Designing an antibody Fv against a DUF2442 protein

A tryptophan sits in a loop at the edge of a stretch of β-strands on the target, a DUF2442 domain-containing protein from Eubacteriales. All structures and binding outcomes here are computed by a model, and none is measured.

Target sequence: MKIRMVGTHWEGDDLSGIFLDITFSNEQTVLLPLTEKAHDLAFTELLEDDRICRPKTDGDRVYWVGGPSLSCAEILQMVRGNSG

Starting antibody: VH: EVQLQQSGTVLARPGTSVKMSCKASGYIFTDYSIHWVKQRPGQGLEWIGSINPRKGKTNYKQKFKGKAKLTAVTSASTAYMEVNSLTNEDSAVYYCTRSGPNHSLLYWGQGTLVTVSA VL: DIQMTQTTSSLSASLGDRVTIGCRASQDIKDWLNWYQQKPDGAVRLLIYYTDELLSGVPSRFSGSGSGTHFSLTISNLEQEDIGTYFCHQSYSGVPTFGSGTKLEIK

The two are predicted to dock like this:
């Protein structure tokens, strides 16, 4: 299963609720909150110049240019942990 | 695949109300907001408002507050818009659309034509 | 409300041409600018979000650029299927607004 598309999603105008909006190759969609990464400096630095708004994918991961990445496996693990 | 299926054409008299529907499929309905957009004949697109179906929170363009009412029924995966006190200015195609990345409008319904005439 | 201005209301071009459609915001919207295509039958689709992020499945001849208050959509190597009306849209504020549209015709 590959990542087909990624972007960011907010509830209204408030950046405190930032999610990755991920579409997989099977058309399944996921909203992944970034709360687990709030203590990770590589991710908190993405708030500079709104870099967090430009996630990319190569099909196997989500990444930020010059920044951190999340593999499909990490994303799926975060989704499962998030749903409890 | 994601689909937004809108209700059919409405012929209405001035002073009445219309309630149109937008049935969503192919995704988790409560995960994304539904937006409504108006297009008068030969005119551009005008944002009306949005609803977050998880909590029913709405946001409206000022001119549509009290004119349009947005609701959602999560068990039916359906969003609704009611437009009251119809006038000729309300004759338009109305689109529902689902939010996408970076507050874009990613998936669009086919539109509902409303014609208001005496 | 933030006003979005597309000064060119219609544009006629030939197959294979490169066309550029402009959009101006009444205030700084950073990169929160999206582009939509409406086909003659009324169908609307997203082409580009966040100024220059091309949606999956949209041909690479479409590109976006700009920042702040000035934005453009470029279509290189124009094809017959590109006929339609193009709208810019700001999603910066809690009251999103569209430009008036630019109708593209093939001569």
């Amino acid at each position: 299963m590959k990542i087909r598309m990624v972007g960011t999603h907010w509830e209204g105008d408030d950046l405190s609720g930032i999610f990755l909006d991920i579409t997989f190759s099977n058309e399944q969609t996921v909203l992944l909150p970034l709360t687990e990464k709030a203590h990770d400096l590589a991710f908190t630095e993405l708030l500079e110049d709104d870099r967090i708004c430009r996630p990319k994918t190569d099909g196997d991961r989500v990444y930020w240019v010059g920044g951190p990445s999340l593999s499909c496996a990490e994303i799926l693990q975060m989704v499962r942990g998030n749903s409890g | 695949e994601v689909q937004l299926q809108q209700s059919g054409t409405v012929l209405a008299r001035p002073g009445t109300s219309v309630k149109m529907s937008c049935k969503a499929s192919g995704y988790i309905f409560t995960d994304y907001s539904i937006h409504w957009v108006k297009q008068r004949p030969g005119q551009g697109l005008e944002w009306i408002g949005s609803i977050n179906p998880r909590k029913g929170k709405t946001n409206y363009k000022q001119k549509f507050k009290g004119k349009a009412k947005l609701t959602a029924v999560t068990s039916a995966s359906t969003a609704y818009m009611e437009v009251n006190s119809l006038t000729n200015e309300d004759s338009a195609v109305y689109y529902c659309t689902r939010s996408g990345p970076n507050h874009s409008l990613l998936y669009w319904g086919q539109g509902t034509l409303v014609t208001v005439s005496a | 409300d933030i006003q979005m201005t597309q000064t060119t209301s219609s544009l006629s071009a030939s197959l294979g041409d490169r066309v550029t459609i402009g959009c101006r915001a009444s205030q700084d919207i950073k990169d929160w600018l999206n582009w939509y295509q409406q086909k003659p039958d009324g169908a609307v689709r997203l082409l580009i979000y966040y100024t220059d992020e091309l949606l999956s499945g949209v041909p690479s001849r479409f590109s976006g650029s700009g920042s702040g208050t000035h934005f453009s959509l470029t279509i290189s190597n124009l094809e017959q299927e590109d006929i339609g009306t193009y709208f810019c849209h700001q999603s910066y504020s809690g009251v999103p607004t569209f430009g008036s549209g630019t109708k593209l015709e093939i001569k």

Numbering runs sequentially along each chain, and antibody residues are marked VH or VL. Each mutant is compared with the parent sequence, the best design so far.

1. VH N102S alters a CDR-H3 asparagine that hydrogen-bonds to the target's Thr8 and Cys53 backbone and rests against Trp10. The change is predicted to destabilize binding, and the parent stays. The model cannot place this mutant reliably. Serine may be too short to fill the space among those residues.

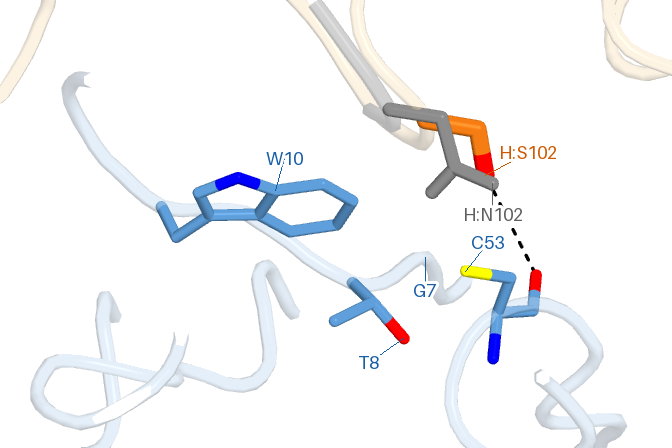
VH N102S near the target's Thr8, Trp10 and Cys53, with the old side chain gray, the new one orange and target residues blue. Dashes in these pictures mark polar contacts in a single prediction; only those that persist from model to model count as bonds in the text.

2. VL W32Y changes a ring lying against the target's Trp10 and Cys53, while VL Y49L replaces a framework tyrosine bonded to the target's Val6 backbone. Once these edits are made, the predicted interaction is severely undermined, and both are dropped. No dependable pose emerges. Leucine cannot make the hydroxyl's bond, but neither edit can be blamed alone.

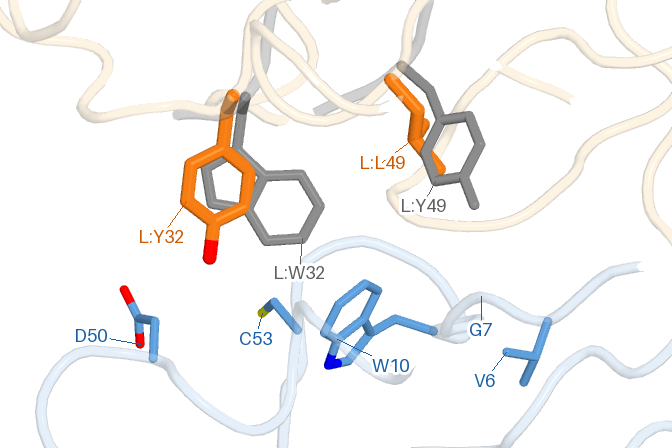
VL W32Y and Y49L, overlaid on the earlier pose, near the target's Val6, Trp10 and Cys53.

3. VH S99Q lengthens a CDR-H3 residue that only grazes the target's His9. This mutant is predicted to bind more strongly and becomes the parent sequence. Glutamine hydrogen-bonds to His9, probably because its amide spans a gap that serine cannot.

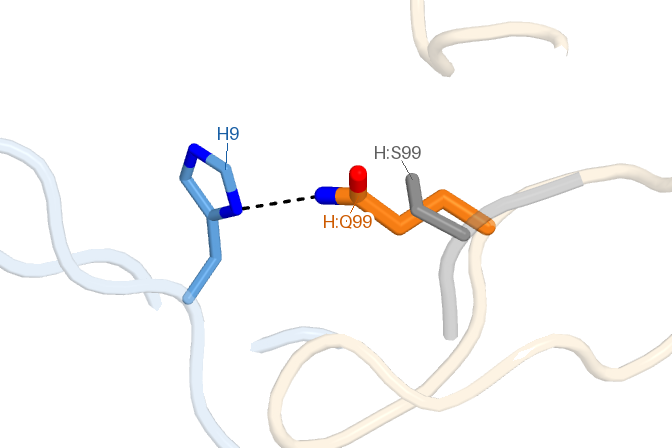
VH S99Q beside the target's His9.

4. VL Y50W and E53W alter CDR-L2, where the tyrosine leans on the target's Cys53 and Arg54, and the glutamate forms salt bridges with its Arg54 and Lys56. The predicted verdict is strongly destabilizing, so the parent stays. The pose is uncertain, but two bulky indoles may crowd this basic patch while removing a complementary charge.

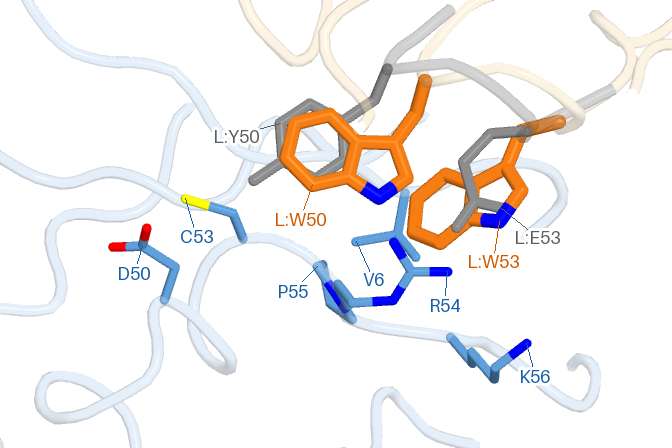
VL Y50W and E53W near the target's Cys53, Arg54 and Lys56.

5. VH G26A, VH Y32V and VL Y50G come together. The glycine has no lasting target contact, VH Tyr32 bonds to the target's Asp21 and touches Leu31, and VL Tyr50 covers the target's Cys53 and Arg54. The predicted interaction is weakened, and the edits are discarded. The model settles on no trustworthy pose, though stripping out two contacting rings is a plausible cause.

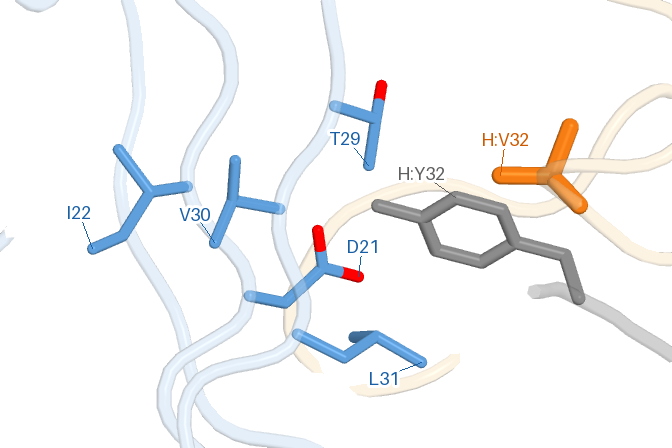
VH Y32V near the target's Asp21, Thr29 and Leu31.

6. VH N102M replaces the asparagine bonded to the target's Thr8 and Cys53, and VL D52F removes a salt bridge to the target's Arg54. The mutant is a stronger predicted binder, and both edits are carried forward. Methionine keeps the backbone bond to Thr8 and nestles among Thr8, Trp10 and Cys53, while phenylalanine lies against Arg54. Elsewhere, VH Arg98 gains a salt bridge to the target's Asp21. The target's Asp50 gains a bond to VL Tyr50, loses its bridge to VL Lys30 and sits near the like-charged VL Asp31, and VL Trp32 leaves Cys53. Nonpolar burial may outweigh the lost polar bonds, but the edits' shares cannot be separated.

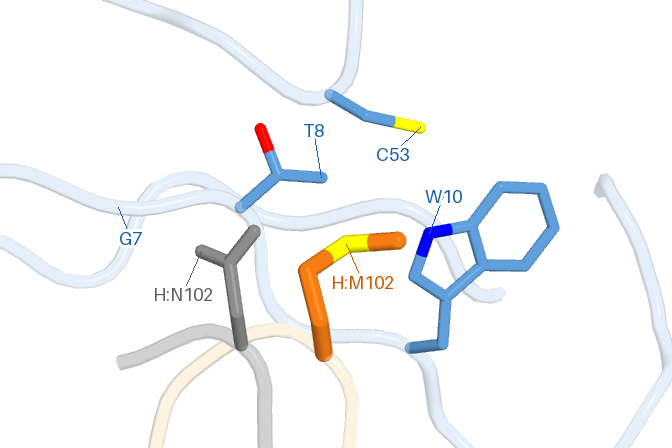
VH N102M among the target's Thr8, Trp10 and Cys53.

7. VH Y32H shrinks a CDR-H1 ring that now touches the target's His9, Asp21 and Leu31 and hydrogen-bonds to Asp21. The change is predicted to be strongly destabilizing and is not kept. Histidine retains only Leu31. In this parent, the shorter ring apparently leaves the other contacts unreplaced.

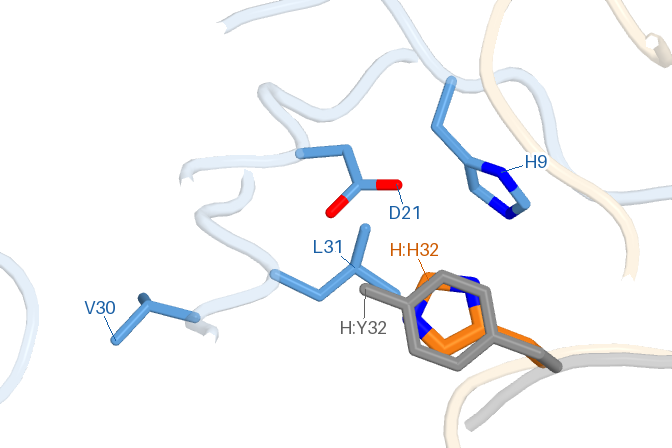
VH Y32H near the target's His9, Asp21 and Leu31.

8. VH D31L changes a residue resting on the target's Leu31, and VL L55Y changes one resting on its Met5. With both made, the predicted interaction is badly undermined, and the parent stays. Each new side chain touches the same partner as before, so the contacts do not explain the loss.

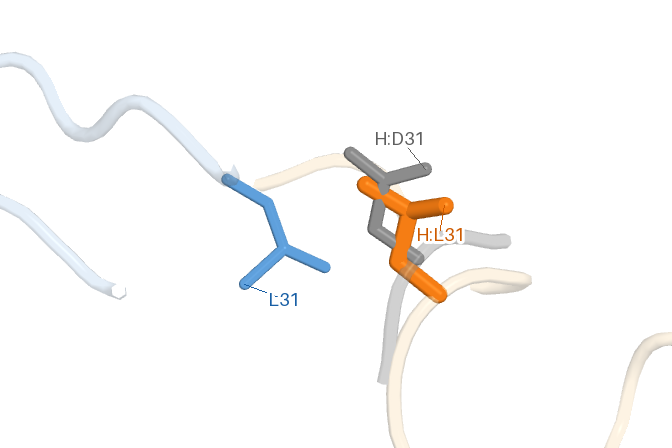
VH D31L beside the target's Leu31.

9. VH Y32F removes the hydroxyl bonded to the target's Asp21. With it come VH Y107W, at a residue brushing the target's Arg4, Met5 and Thr23, and VL F52Y, at the ring against its Arg54. This mutant is a weaker predicted binder and is set aside. VH Phe32 keeps its packing without the bond, VH Trp107 makes no stable contact, and VL Tyr52 adds a bond to Arg54. The losses may outweigh that gain, though no edit is isolated.

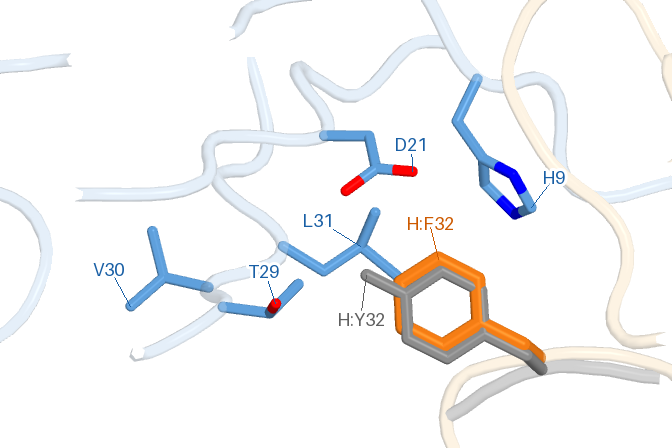
VH Y32F near the target's His9, Asp21 and Leu31.

10. VL Y50H replaces a tyrosine that bonds to the target's Asp50, covers Asp50, Cys53 and Arg54, and holds Arg54 through a backbone bond. The predicted effect is sharply destabilizing, and the tyrosine stays. Histidine keeps Arg54 and adds a bond to it, but loses Asp50 and Cys53. VL Ser56 also shifts its bond from the backbone of the target's Arg4 to the side chain. Tyrosine's reach across the patch seems to matter more than another bond to Arg54.

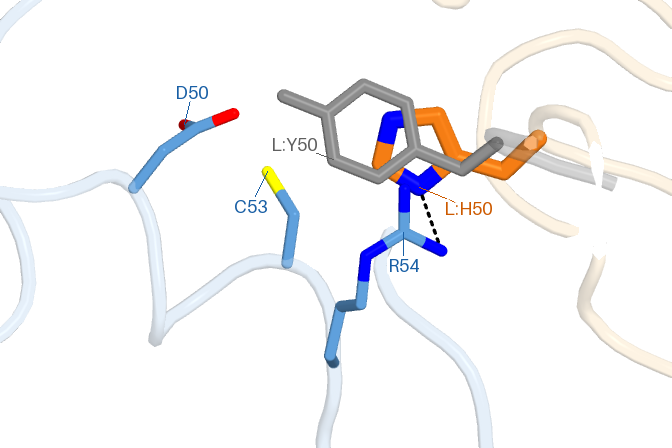
VL Y50H near the target's Asp50, Cys53 and Arg54.

11. VH M102L branches the side chain lodged among the target's Thr8, Trp10 and Cys53. VL F52D removes the ring against the target's Arg54, and VL E53D shortens the acid bridging Arg54 and Lys56. Together they greatly weaken the predicted interaction, and none is kept. No reliable pose is found. Leucine may fit less well than flexible methionine, or aspartate may fall short of the charges, but the causes are entangled.

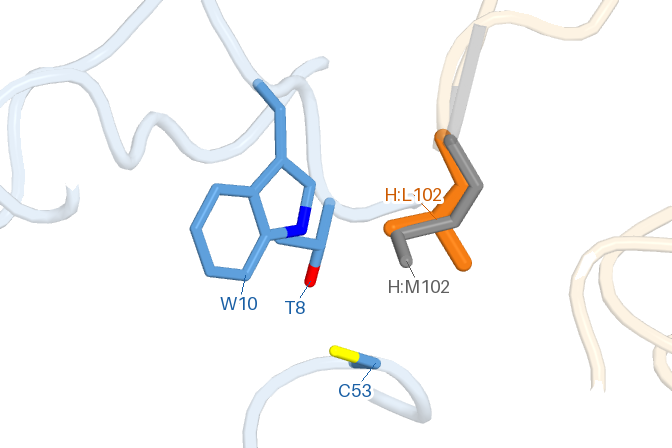
VH M102L, overlaid on the earlier pose, near the target's Thr8, Trp10 and Cys53.

12. VH R98K swaps the CDR-H3 arginine that forms a salt bridge with the target's Asp21. The mutant is predicted to bind more weakly, so the parent stands. Lysine keeps the charge but hardly meets Asp21, suggesting that the bridge needs arginine's reach and broad guanidinium group.

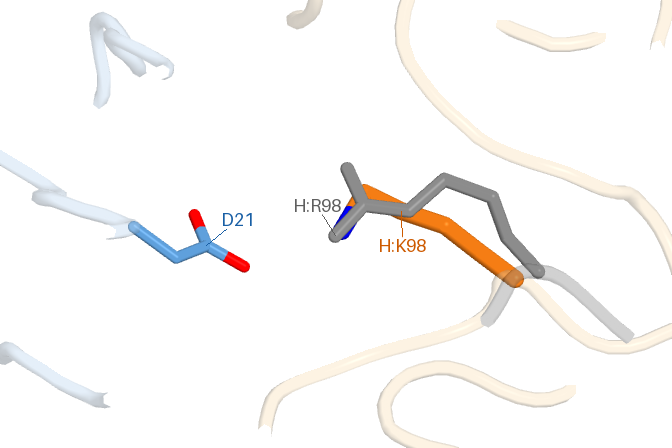
VH R98K beside the target's Asp21.

13. VH Y32H again replaces the tyrosine on the target's His9, Asp21 and Leu31. This time it comes with VH P101F, at a proline touching the target's Gly7, and VL W32Y, at the ring against its Trp10. The combination is predicted to stabilize binding and becomes the parent sequence. VH Phe101 spreads over the target's Met5, Val6, Gly7 and Asp21, VH His32 touches His9 and Leu31, and VL Tyr32 keeps Trp10. VH Ser33 gains bonds to the target's Glu11 and VH Gln99 to the Trp10 backbone, while VL Tyr49 loses its Val6 bond. Since Y32H alone fares badly, its companions must change the balance, perhaps because phenylalanine covers the surface around Asp21 that histidine vacates.

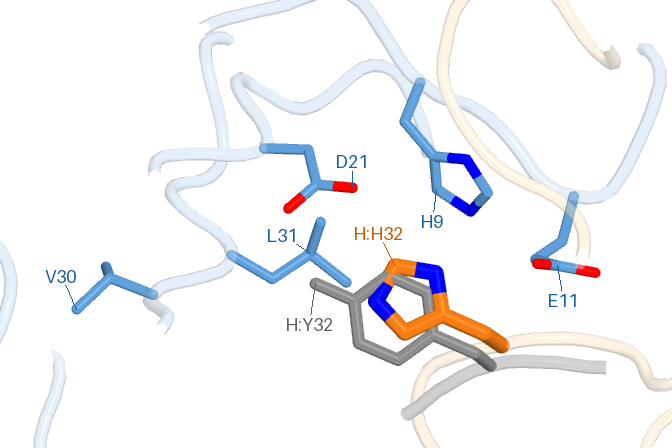
VH Y32H near the target's His9, Glu11, Asp21 and Leu31.

14. VH F101L removes the ring spanning the target's Met5 to Gly7 and Asp21, while VH L106F enlarges a residue that skims Asp21. The predicted interaction is heavily undermined, and both edits are dropped. The pose is unresolved. Leucine may cover the strand poorly, or the relocated ring may crowd CDR-H3.

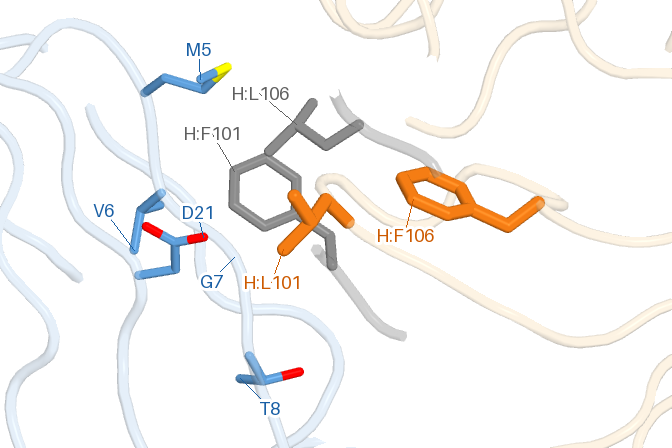
VH F101L and L106F near the target's Met5, Val6, Gly7 and Asp21.

15. VH N52D adds a charge to a CDR-H2 residue in faint contact with the target's Glu11. The mutant is about the same as the parent in predicted binding and is not adopted. Aspartate sits near the like-charged Glu11, but the contact may be too peripheral to cost much.

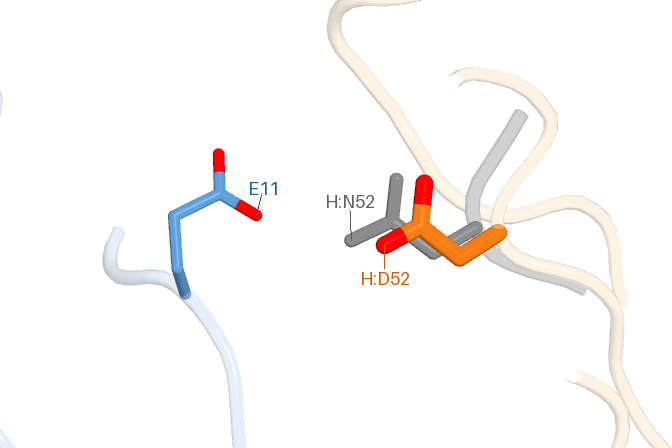
VH N52D beside the target's Glu11.

The best design is mutant 13, carrying VH Y32H, S99Q, P101F and N102M with VL W32Y and D52F. It is predicted to bind far better than the start, with a confidently modelled interface.

Final antibody: VH: EVQLQQSGTVLARPGTSVKMSCKASGYIFTDHSIHWVKQRPGQGLEWIGSINPRKGKTNYKQKFKGKAKLTAVTSASTAYMEVNSLTNEDSAVYYCTRQGFMHSLLYWGQGTLVTVSA VL: DIQMTQTTSSLSASLGDRVTIGCRASQDIKDYLNWYQQKPDGAVRLLIYYTFELLSGVPSRFSGSGSGTHFSLTISNLEQEDIGTYFCHQSYSGVPTFGSGTKLEIK

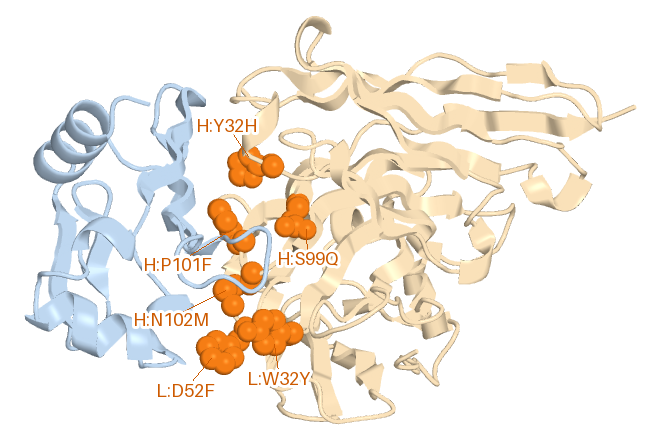
The final complex, with the target pale blue, the antibody pale orange and side chains that differ from the start as orange spheres.

The predictions favor a CDR-H3 that follows the target from Met5 to Glu11: arginine at VH 98 for Asp21, glutamine at VH 99 for polar bonds around Trp10 and Glu11, an aromatic ring at VH 101 over Gly7, and methionine at VH 102 among Thr8, Trp10 and Cys53. VH His103 and a ring at VL 32 flank the target's Trp10. Around its Arg54, the favored designs combine tyrosine at VL 50, which also reaches the target's Asp50, with phenylalanine at VL 52 and acids at VL 31 and 53. Support is clearest for VH Arg98, VH Gln99 and VL Tyr50, each tested by a single edit.

The predictions argue against shortening VH 98 or VL 50, placing serine at VH 102, or loading CDR-L2 with tryptophans. At VH 32 they favor tyrosine, unless histidine arrives together with VH Phe101 and VL Tyr32.